Biochemist: The target is dihydrofolate reductase from Actinomycetes: MSDVSGAGKVVVNRAMSLDGFIAGPGHAMDWIFEYLTGDMFPEVMASTGAMLIGRGTYEVAKRMAGQGTPYDGGAQFVLTHEPPHEPDPAVTFLSCDIEEAVATARSAAGGKNLEILGADVAAQCLRRGLVDEILVYVVPVLLGDGVRFSPPSLDRIDLEPLSNTRSGAVTMLRFRVRK

The starting design is a 67-residue minibinder: MSDREIVEALREFARELGGFLERIAEREIRRRDPRAALHVVLMDVSRALGVPLDAVEEHFEKVAERR

Backbone model:
């Protein structure tokens, strides 16, 4: 069967502790910023053509700059069951199921990747088998508690390693998700 | 925060992360109003580092407070 990968890949990227947490208790994130550097930026920026984000991420962005701020990093799709009445020219609101949302946003990526932003959206995508690649930045910290990378009750997903590199003390691992 | 304070804090935030981000921040500061530049840079950081936008914003605010 021919590969339909001309629409690009659906990708999730996350910084995480060595022991698998993406945030500490109470969503503490300061430990991440002690290690992250600008060397991580170019690959993600070059490869992404669209983003699927949750309503929470949209509300944070709106608070910072208001509506209408163009973002050059790719087409923005906001998944929400309660889209605002007034359009926001910087985003497209989607109120459909996760499979349709991914298909729509992926088509807009112009052959580049669709980046999934937001823990809840990413969890939905993982549970439904919609993620093609995972990139993790492993920060050299053992946290012992916090918010896990894997959502609760996730069935086993096998991964194929694609690459590993270092940026300072951070190890960057990329995996293909086996379907 | 005033526009000038945003620009100064954004430069310091980008300097702490270094490299490519310093160039991105200066580009956005030159071509946008300061609040739009802030949004774009913090969104770039959030995407590139796999960190939620609200956590990036919180860290930015801590940098701004040190000034």
């Amino acid at each position: 069967m021919s590969d339909v990968s001309g629409a690009g890949k659906v990708v999730v990227n996350r910084a995480m502790s060595l022991d698998g947490f993406i945030a500490g208790p109470g969503h503490a994130m300061d430990w991440i910023f002690e290690y992250l550097t600008g060397d991580m930026f170019p690959e993600v920026m070059a490869s992404t053509g669209a983003m699927l984000i949750g309503r929470g991420t949209y509300e944070v962005a709106k608070r910072m700059a208001g509506q209408g701020t163009p973002y050059d990093g790719g087409a923005q799709f906001v998944l929400t069951h309660e889209p605002p009445h007034e359009p926001d020219p910087a985003v497209t609101f989607l109120s459909c199921d996760i499979e349709e949302a991914v298909a729509t946003a992926r088509s807009a990526a112009g052959g580049k990747n669709l980046e999934i932003l937001g823990a809840d959206v990413a969890a939905q995508c993982l549970r439904r088998g919609l993620v093609d690649e995972i990139l993790v930045y492993v920060v050299p910290v053992l946290l012992g508690d916090g918010v896990r990378f894997s959502p609760p009750s996730l069935d086993r997903i096998d991964l194929e390693p694609l690459s590993n590199t270092r940026s300072g003390a951070v190890t960057m691992l990329r995996f293909r998700v086996r379907k | 925060m005033s526009d000038r304070e945003i620009v100064e804090a954004l430069r310091e935030f980008a300097r702490e992360l270094g490299g490519f981000l310093e160039r991105i921040a200066e580009r956005e500061i030159r071509r946008r109003d300061p609040r739009a530049a802030l949004h774009v840079v913090l969104m770039d950081v959030s995407r590139a580092l796999g960190v939620p936008l609200d956590a990036v914003e919180e860290h930015f605010e801590k940098v701004a407070e040190r000034r």

Where does it sit?

Structural biologist: Its third and fourth helices and their connecting loop cover a largely hydrophobic site, including target F33, L36, F41, M45, M64 and Y71, with charged D30, R63, D72 and E115 nearby. All structures and binding changes here are computed, and none is confirmed by measurement.

Biochemist: The first round changes the binder from G to E at position 50. What's the likely effect?

Structural biologist: Likely a loss in binding. Binder G50, in that loop, makes a backbone hydrogen bond with target A15. Glutamate rests against target N13 and R14 but loses that bond, suggesting the loop needs glycine's small size or flexibility.

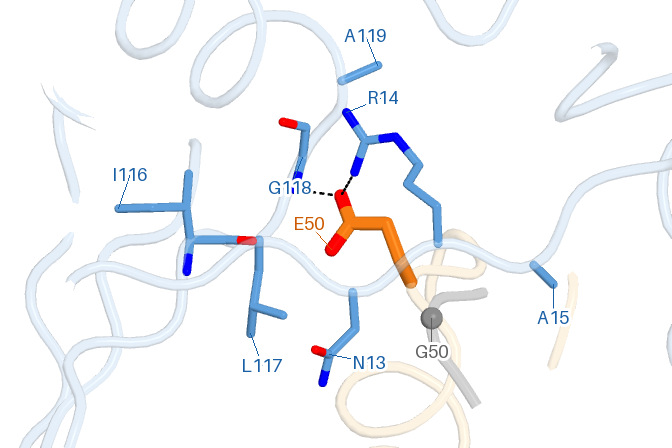
G to E at position 50 near target N13, R14 and A15, with the old side chain gray, the new orange and target residues blue. Here and below, any dashes link polar atoms that lie close in one sampled model; only those that persist from model to model count as bonds in the text.

Biochemist: What's the verdict on A to I at position 48, L to M at 53 and A to L at 55?

Structural biologist: Unfavorable: weaker predicted binding. Binder I48 reaches target M45 but loses alanine's backbone hydrogen bond to Y137. Binder M53 gives up target A61 and M64, and L55 trades target M29 for H27. Any of these could be responsible.

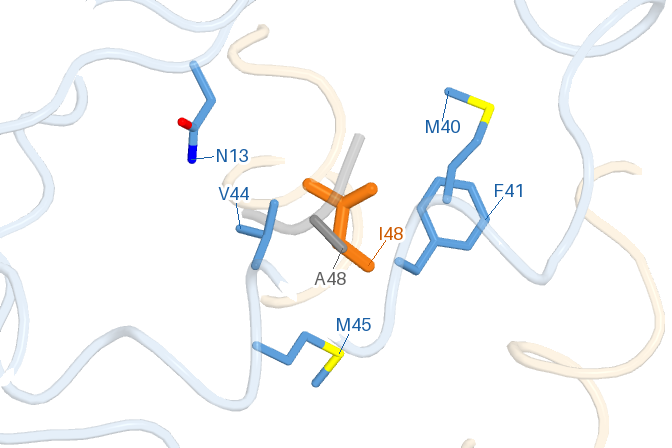
A to I at position 48, with target F41, V44 and M45.

Biochemist: Rate R to Q at position 32, V to Y at 51 and K to F at 62 for affinity.

Structural biologist: Strongly negative, most likely. The variant cannot be placed reliably, so its contacts are unknown. It removes binder R32 and K62, salt-bridge partners of target D72 and D30, and tyrosine may be too bulky where valine met target I32 and F33.

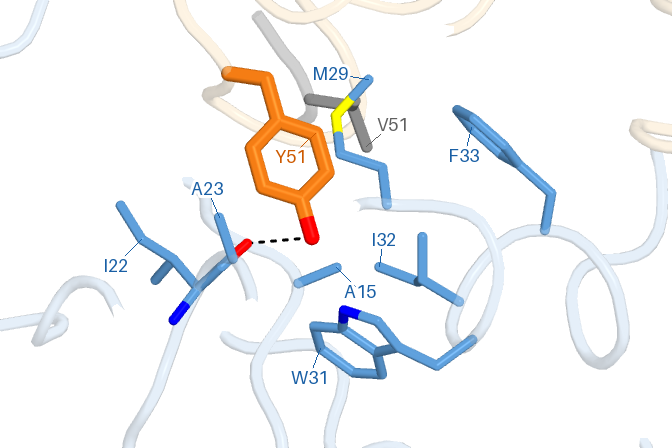
V to Y at position 51, with target M29, I32 and F33.

Biochemist: A colleague thinks E to R at position 28, A to N at 48 and P to M at 52 weaken binding. True?

Structural biologist: Yes, a large loss is predicted, with no dependable binding geometry. Arginine should relieve repulsion between binder E28 and target D72. But asparagine puts a polar group where alanine met target F41, and replacing proline beside target M29 may loosen the loop. These explanations remain guesses.

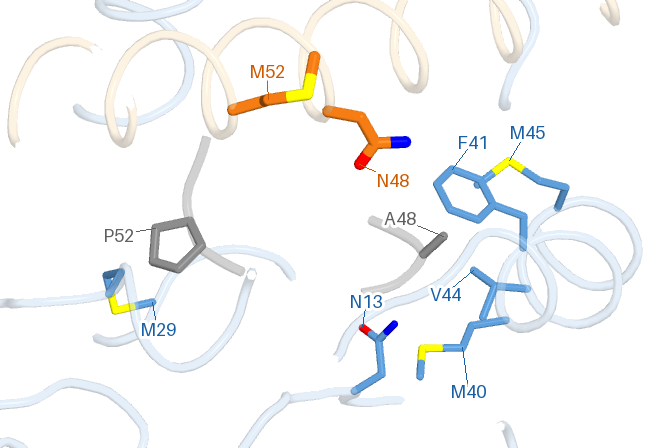
A to N at position 48 and P to M at 52, laid onto the earlier design's pose, with target M29 and F41.

Biochemist: What should we expect from V to A at position 45?

Structural biologist: Likely a gain in binding, making this the running best. Valine, in the third helix, touched target F41, while alanine makes no lasting contact. Binder G50 and P52 now engage target R14, though L49 loses its backbone bond to A15. Perhaps the smaller side chain lets the binder settle differently.

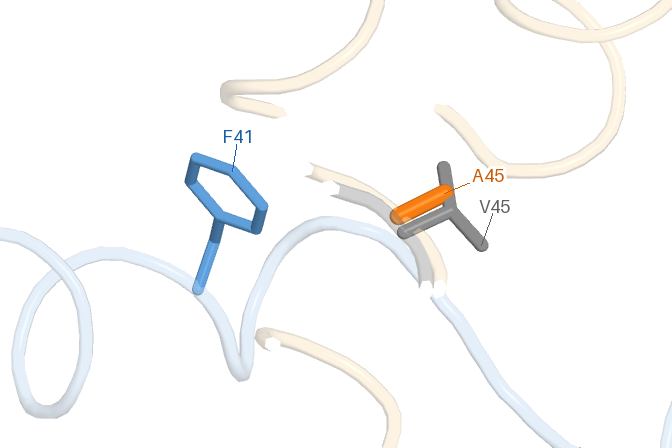
V to A at position 45, with target F41.

Biochemist: And the verdict on H to Q at position 39?

Structural biologist: Indifferent: no real change is predicted, so histidine stays. Both side chains meet target A61 and A65. Glutamine swaps target T69 for M64 and P70 and hydrogen-bonds to the Y71 backbone, apparently an even exchange.

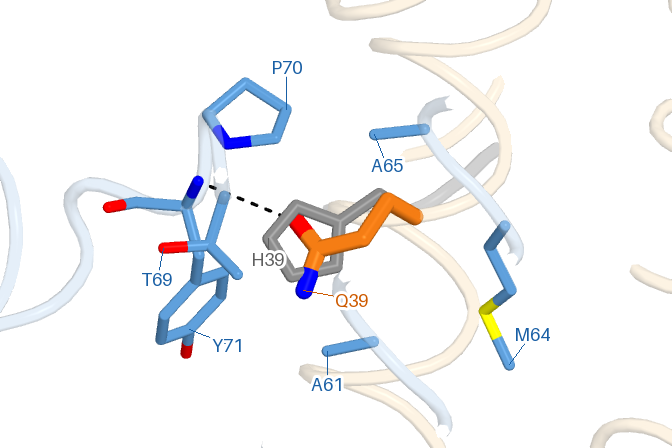
H to Q at position 39, with target A61, M64, A65 and Y71.

Biochemist: How do you rate L to M at position 42, R to H at 47 and A to Y at 48?

Structural biologist: Very negative for affinity, most likely. Binder R47 stretched along target M45, M51, Y71 and L117 and formed a salt bridge with E115. The shorter histidine loses those interactions, a plausible cause. However, binder Y48 also loses the backbone bond to target Y137. Binder M42 keeps target M64.

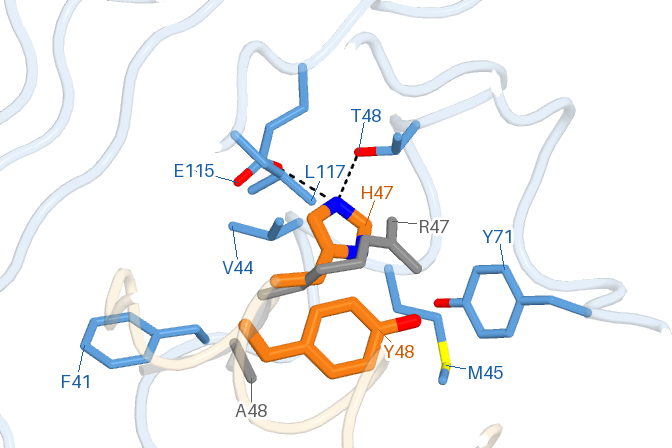
R to H at position 47 and A to Y at 48, with target M45, Y71 and E115.

Biochemist: Would my colleague be right that L to F at position 17, F to P at 20 and A to S at 36 bind more poorly than the running best?

Structural biologist: No, the variant is predicted to bind more strongly, and all three carry forward. Binder F17, in the first helix, adds hydrophobic contact with target F33 and L36. Binder P20 meets target P42, and the S36 hydroxyl bonds to the backbone of target T69. Their shares can't be separated here.

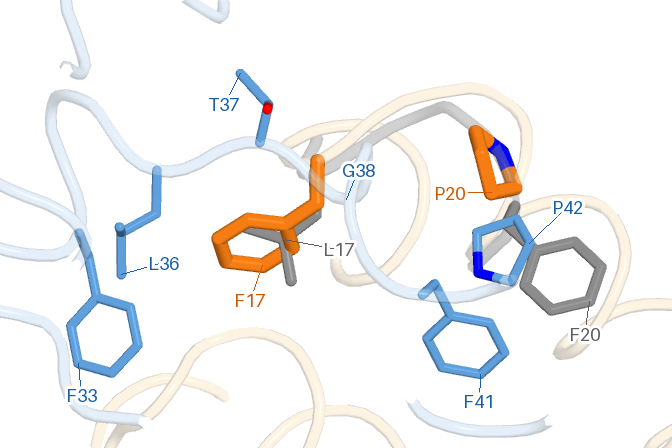
L to F at position 17 and F to P at 20, with target F33, L36 and P42.

Biochemist: What's the likely effect of F to L at position 17, L to F at 49 and V to I at 51?

Structural biologist: Probably a loss in binding. Binder L17 lets go of target F33 and L36. Binder F49 spreads from target L36 to T37, M40 and F41, and I51 adds target M29, I32 and L36. The extra hydrophobic contact apparently doesn't compensate.

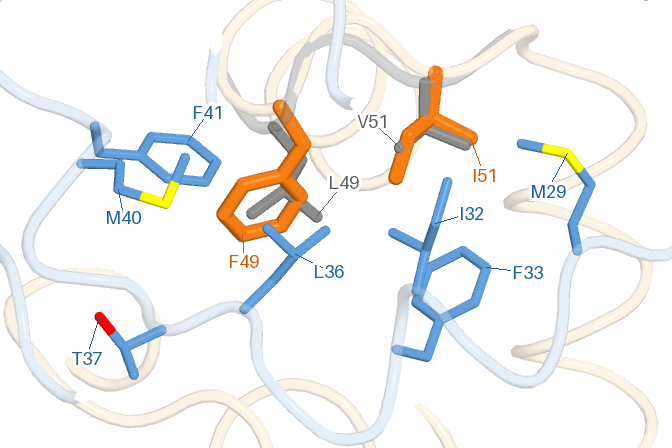
L to F at position 49 and V to I at 51, with target I32, F33, L36 and M40.

Biochemist: Your verdict on E to L at position 16, A to G at 55 and E to K at 57?

Structural biologist: Indifferent: predicted binding is comparable, and none is kept. Binder L16 only grazes target L36, G55 nearly loses target M29 and F33, and K57 forfeits the salt bridge with target R63. That bridge seems dispensable, unless the effects cancel.

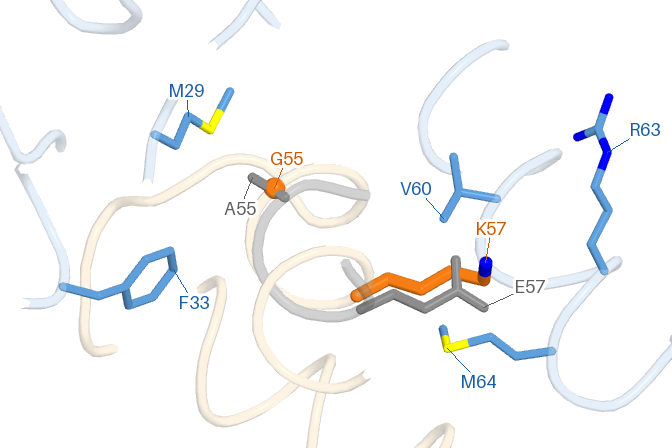
E to K at position 57 and A to G at 55, with target M29, F33 and R63.

Biochemist: Rate F to L at position 17 on its own.

Structural biologist: Negative for affinity, most likely. Leucine keeps the backbone bond with target G38 but loses F33 and L36. In this background, the larger ring seems to cover that hydrophobic patch better.

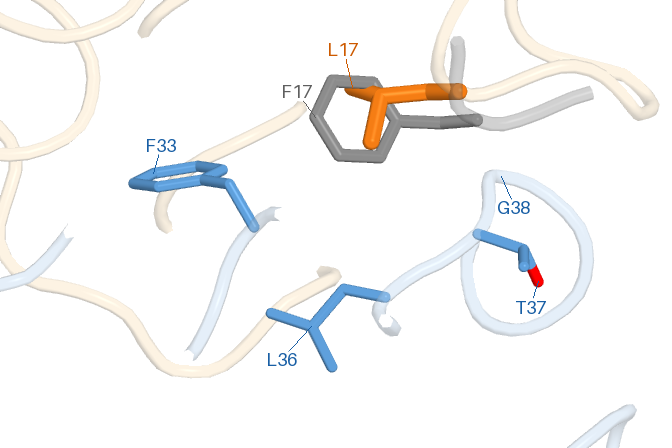
F to L at position 17, with target F33, L36 and G38.

Biochemist: My colleague expects weaker binding from F to L at position 17, L to H at 49 and V to I at 51. Do you agree?

Structural biologist: No, stronger binding is predicted, and this becomes the running best. Binder H49 keeps target L36, adds M40 and hydrogen-bonds to the T37 backbone. Binder I51 extends from target F33 to I32 and L36, while L17 retains L36. The earlier, weaker variant with F49 differs only at 49, so histidine is favored over phenylalanine here, perhaps because its ring can also hydrogen-bond.

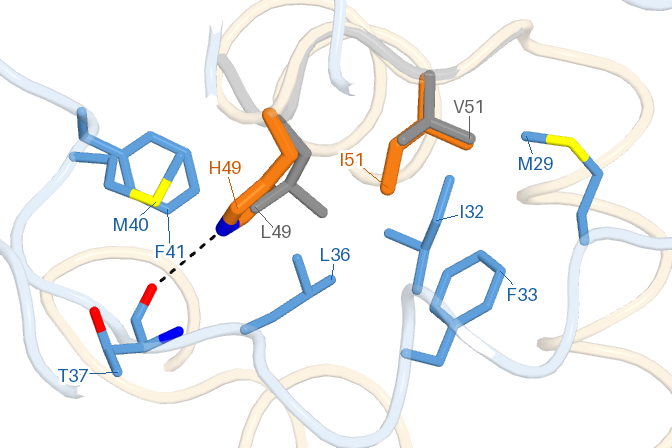
L to H at position 49 and V to I at 51, with target I32, L36, T37 and M40.

Biochemist: What is R to E at position 35 likely to do?

Structural biologist: Weaken binding, by the prediction. Binder R35 lies along target M64 and A65 and hydrogen-bonds to the backbone of R63 and M64. Glutamate hardly reaches them, and its carboxylate cannot donate hydrogen bonds to backbone carbonyls.

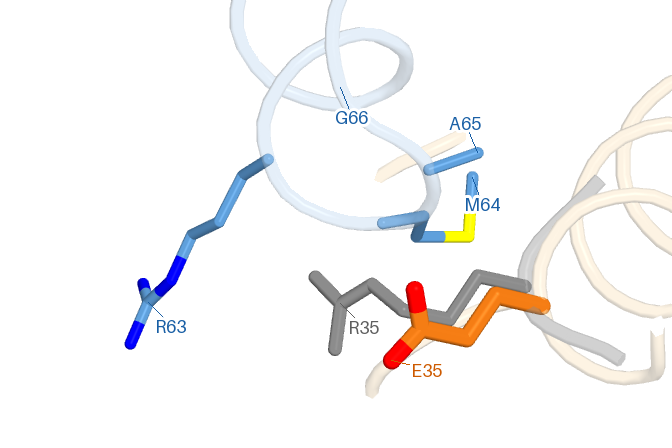
R to E at position 35, with target R63, M64 and A65.

Biochemist: What's the verdict on D to S at position 44, A to L at 45 and L to M at 53?

Structural biologist: Unfavorable: binding is modelled as weaker. Binder S44 still hydrogen-bonds to target Y71 but loses F41 and M45. Binder L45 gains target L36, while M53 loses target A61. The thinner packing may matter, though no substitution is isolated.

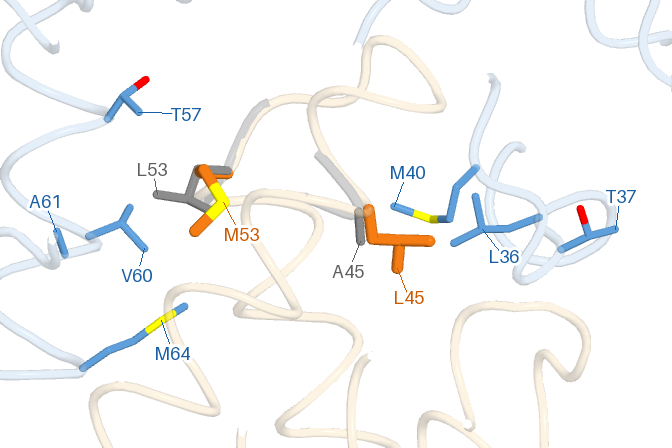
L to M at position 53 and A to L at 45, with target L36, V60, A61 and M64.

Biochemist: Rate M to L at position 43, H to E at 49 and L to I at 53.

Structural biologist: Negative for affinity, most likely. Binder L43 loses target L117, and I53 loses target A61. Binder E49 shifts its hydrogen bond from target T37 to G38 and loses M40. A charge may sit poorly among these hydrophobic neighbors.

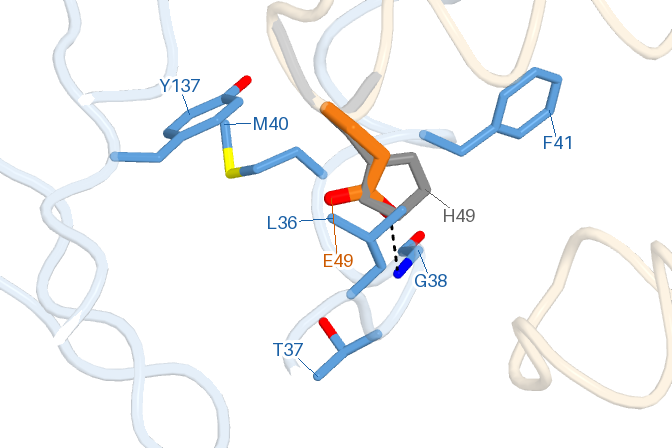
H to E at position 49, with target L36, T37, G38 and M40.

Biochemist: Is my colleague right that L to M at position 17, R to F at 35 and D to E at 44 weaken binding?

Structural biologist: Yes, and the predicted drop is large. Binder M17 adds target F33, but F35 cannot make arginine's hydrogen bonds to target R63 and M64. Binder E44 keeps target Y71 while losing F41 and M45, suggesting aspartate's length fits better.

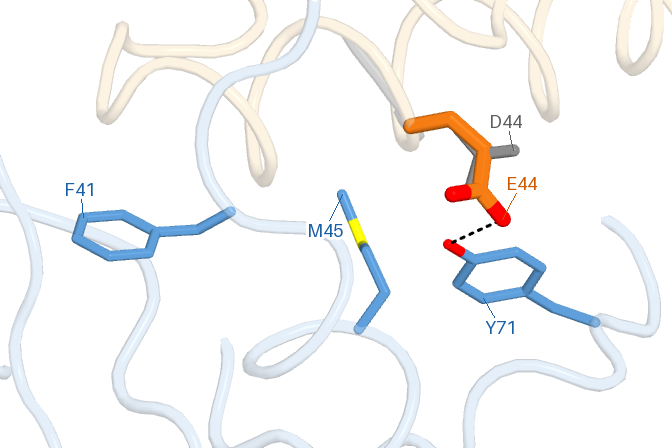
D to E at position 44, with target F41, M45 and Y71.

Biochemist: What's the likely effect of M to G at position 43, R to F at 47 and I to T at 51?

Structural biologist: Likely a large loss in binding. Binder G43 abandons target Y71 and L117, and T51 loses target I32 and L36. Binder F47 keeps some hydrophobic contact, but neither the salt bridge with target E115 nor the hydrogen bonds to T48 and Y71. Each could contribute.

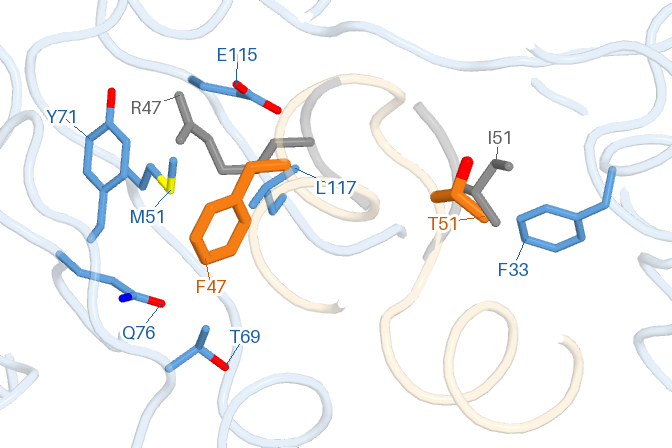
R to F at position 47 and I to T at 51, with target F33, Y71 and E115.

Biochemist: And the verdict on L to H at position 17?

Structural biologist: Very unfavorable: much weaker predicted binding. Histidine keeps target L36 and gains a backbone bond with G38, so local contacts don't explain it. Its polarity may suit this spot poorly, and binder R35 and H39 lose hydrogen bonds farther away.

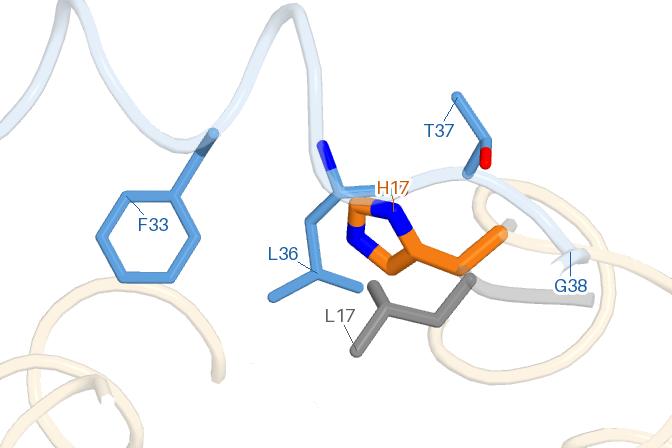
L to H at position 17, with target F33, L36 and G38.

Biochemist: Which design is best overall?

Structural biologist: The one from round twelve, predicted to bind far better than the start. It carries P20, S36, A45, H49 and I51, with leucine restored at 17: MSDREIVEALREFARELGGPLERIAEREIRRRDPRSALHVVLMDASRAHGIPLDAVEEHFEKVAERR

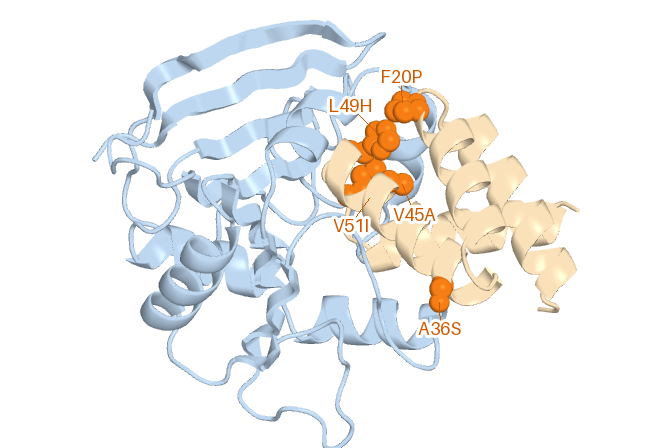
The final complex, target pale blue and binder pale orange, with side chains that differ from the start as orange spheres.

Biochemist: So what does this target want from a binder?

Structural biologist: The predictions favor hydrophobic coverage anchored by well-placed polar groups. Single substitutions support binder R35 against the target backbone at R63 and M64, glycine at 50 beside target A15, small alanine at 45, and a hydrophobic residue at 17 near target L36. At binder position 49, histidine beats phenylalanine.

Combined substitutions suggest, less firmly, keeping binder R47 for target E115, T48 and Y71, M43 and D44 around target Y71, I51 against target I32 and F33, and L53 against target A61 and M64. Binder position 39 tolerates glutamine. The predictions disfavor glutamate at 35 or 50, histidine at 17 and probably anything larger than alanine at 48.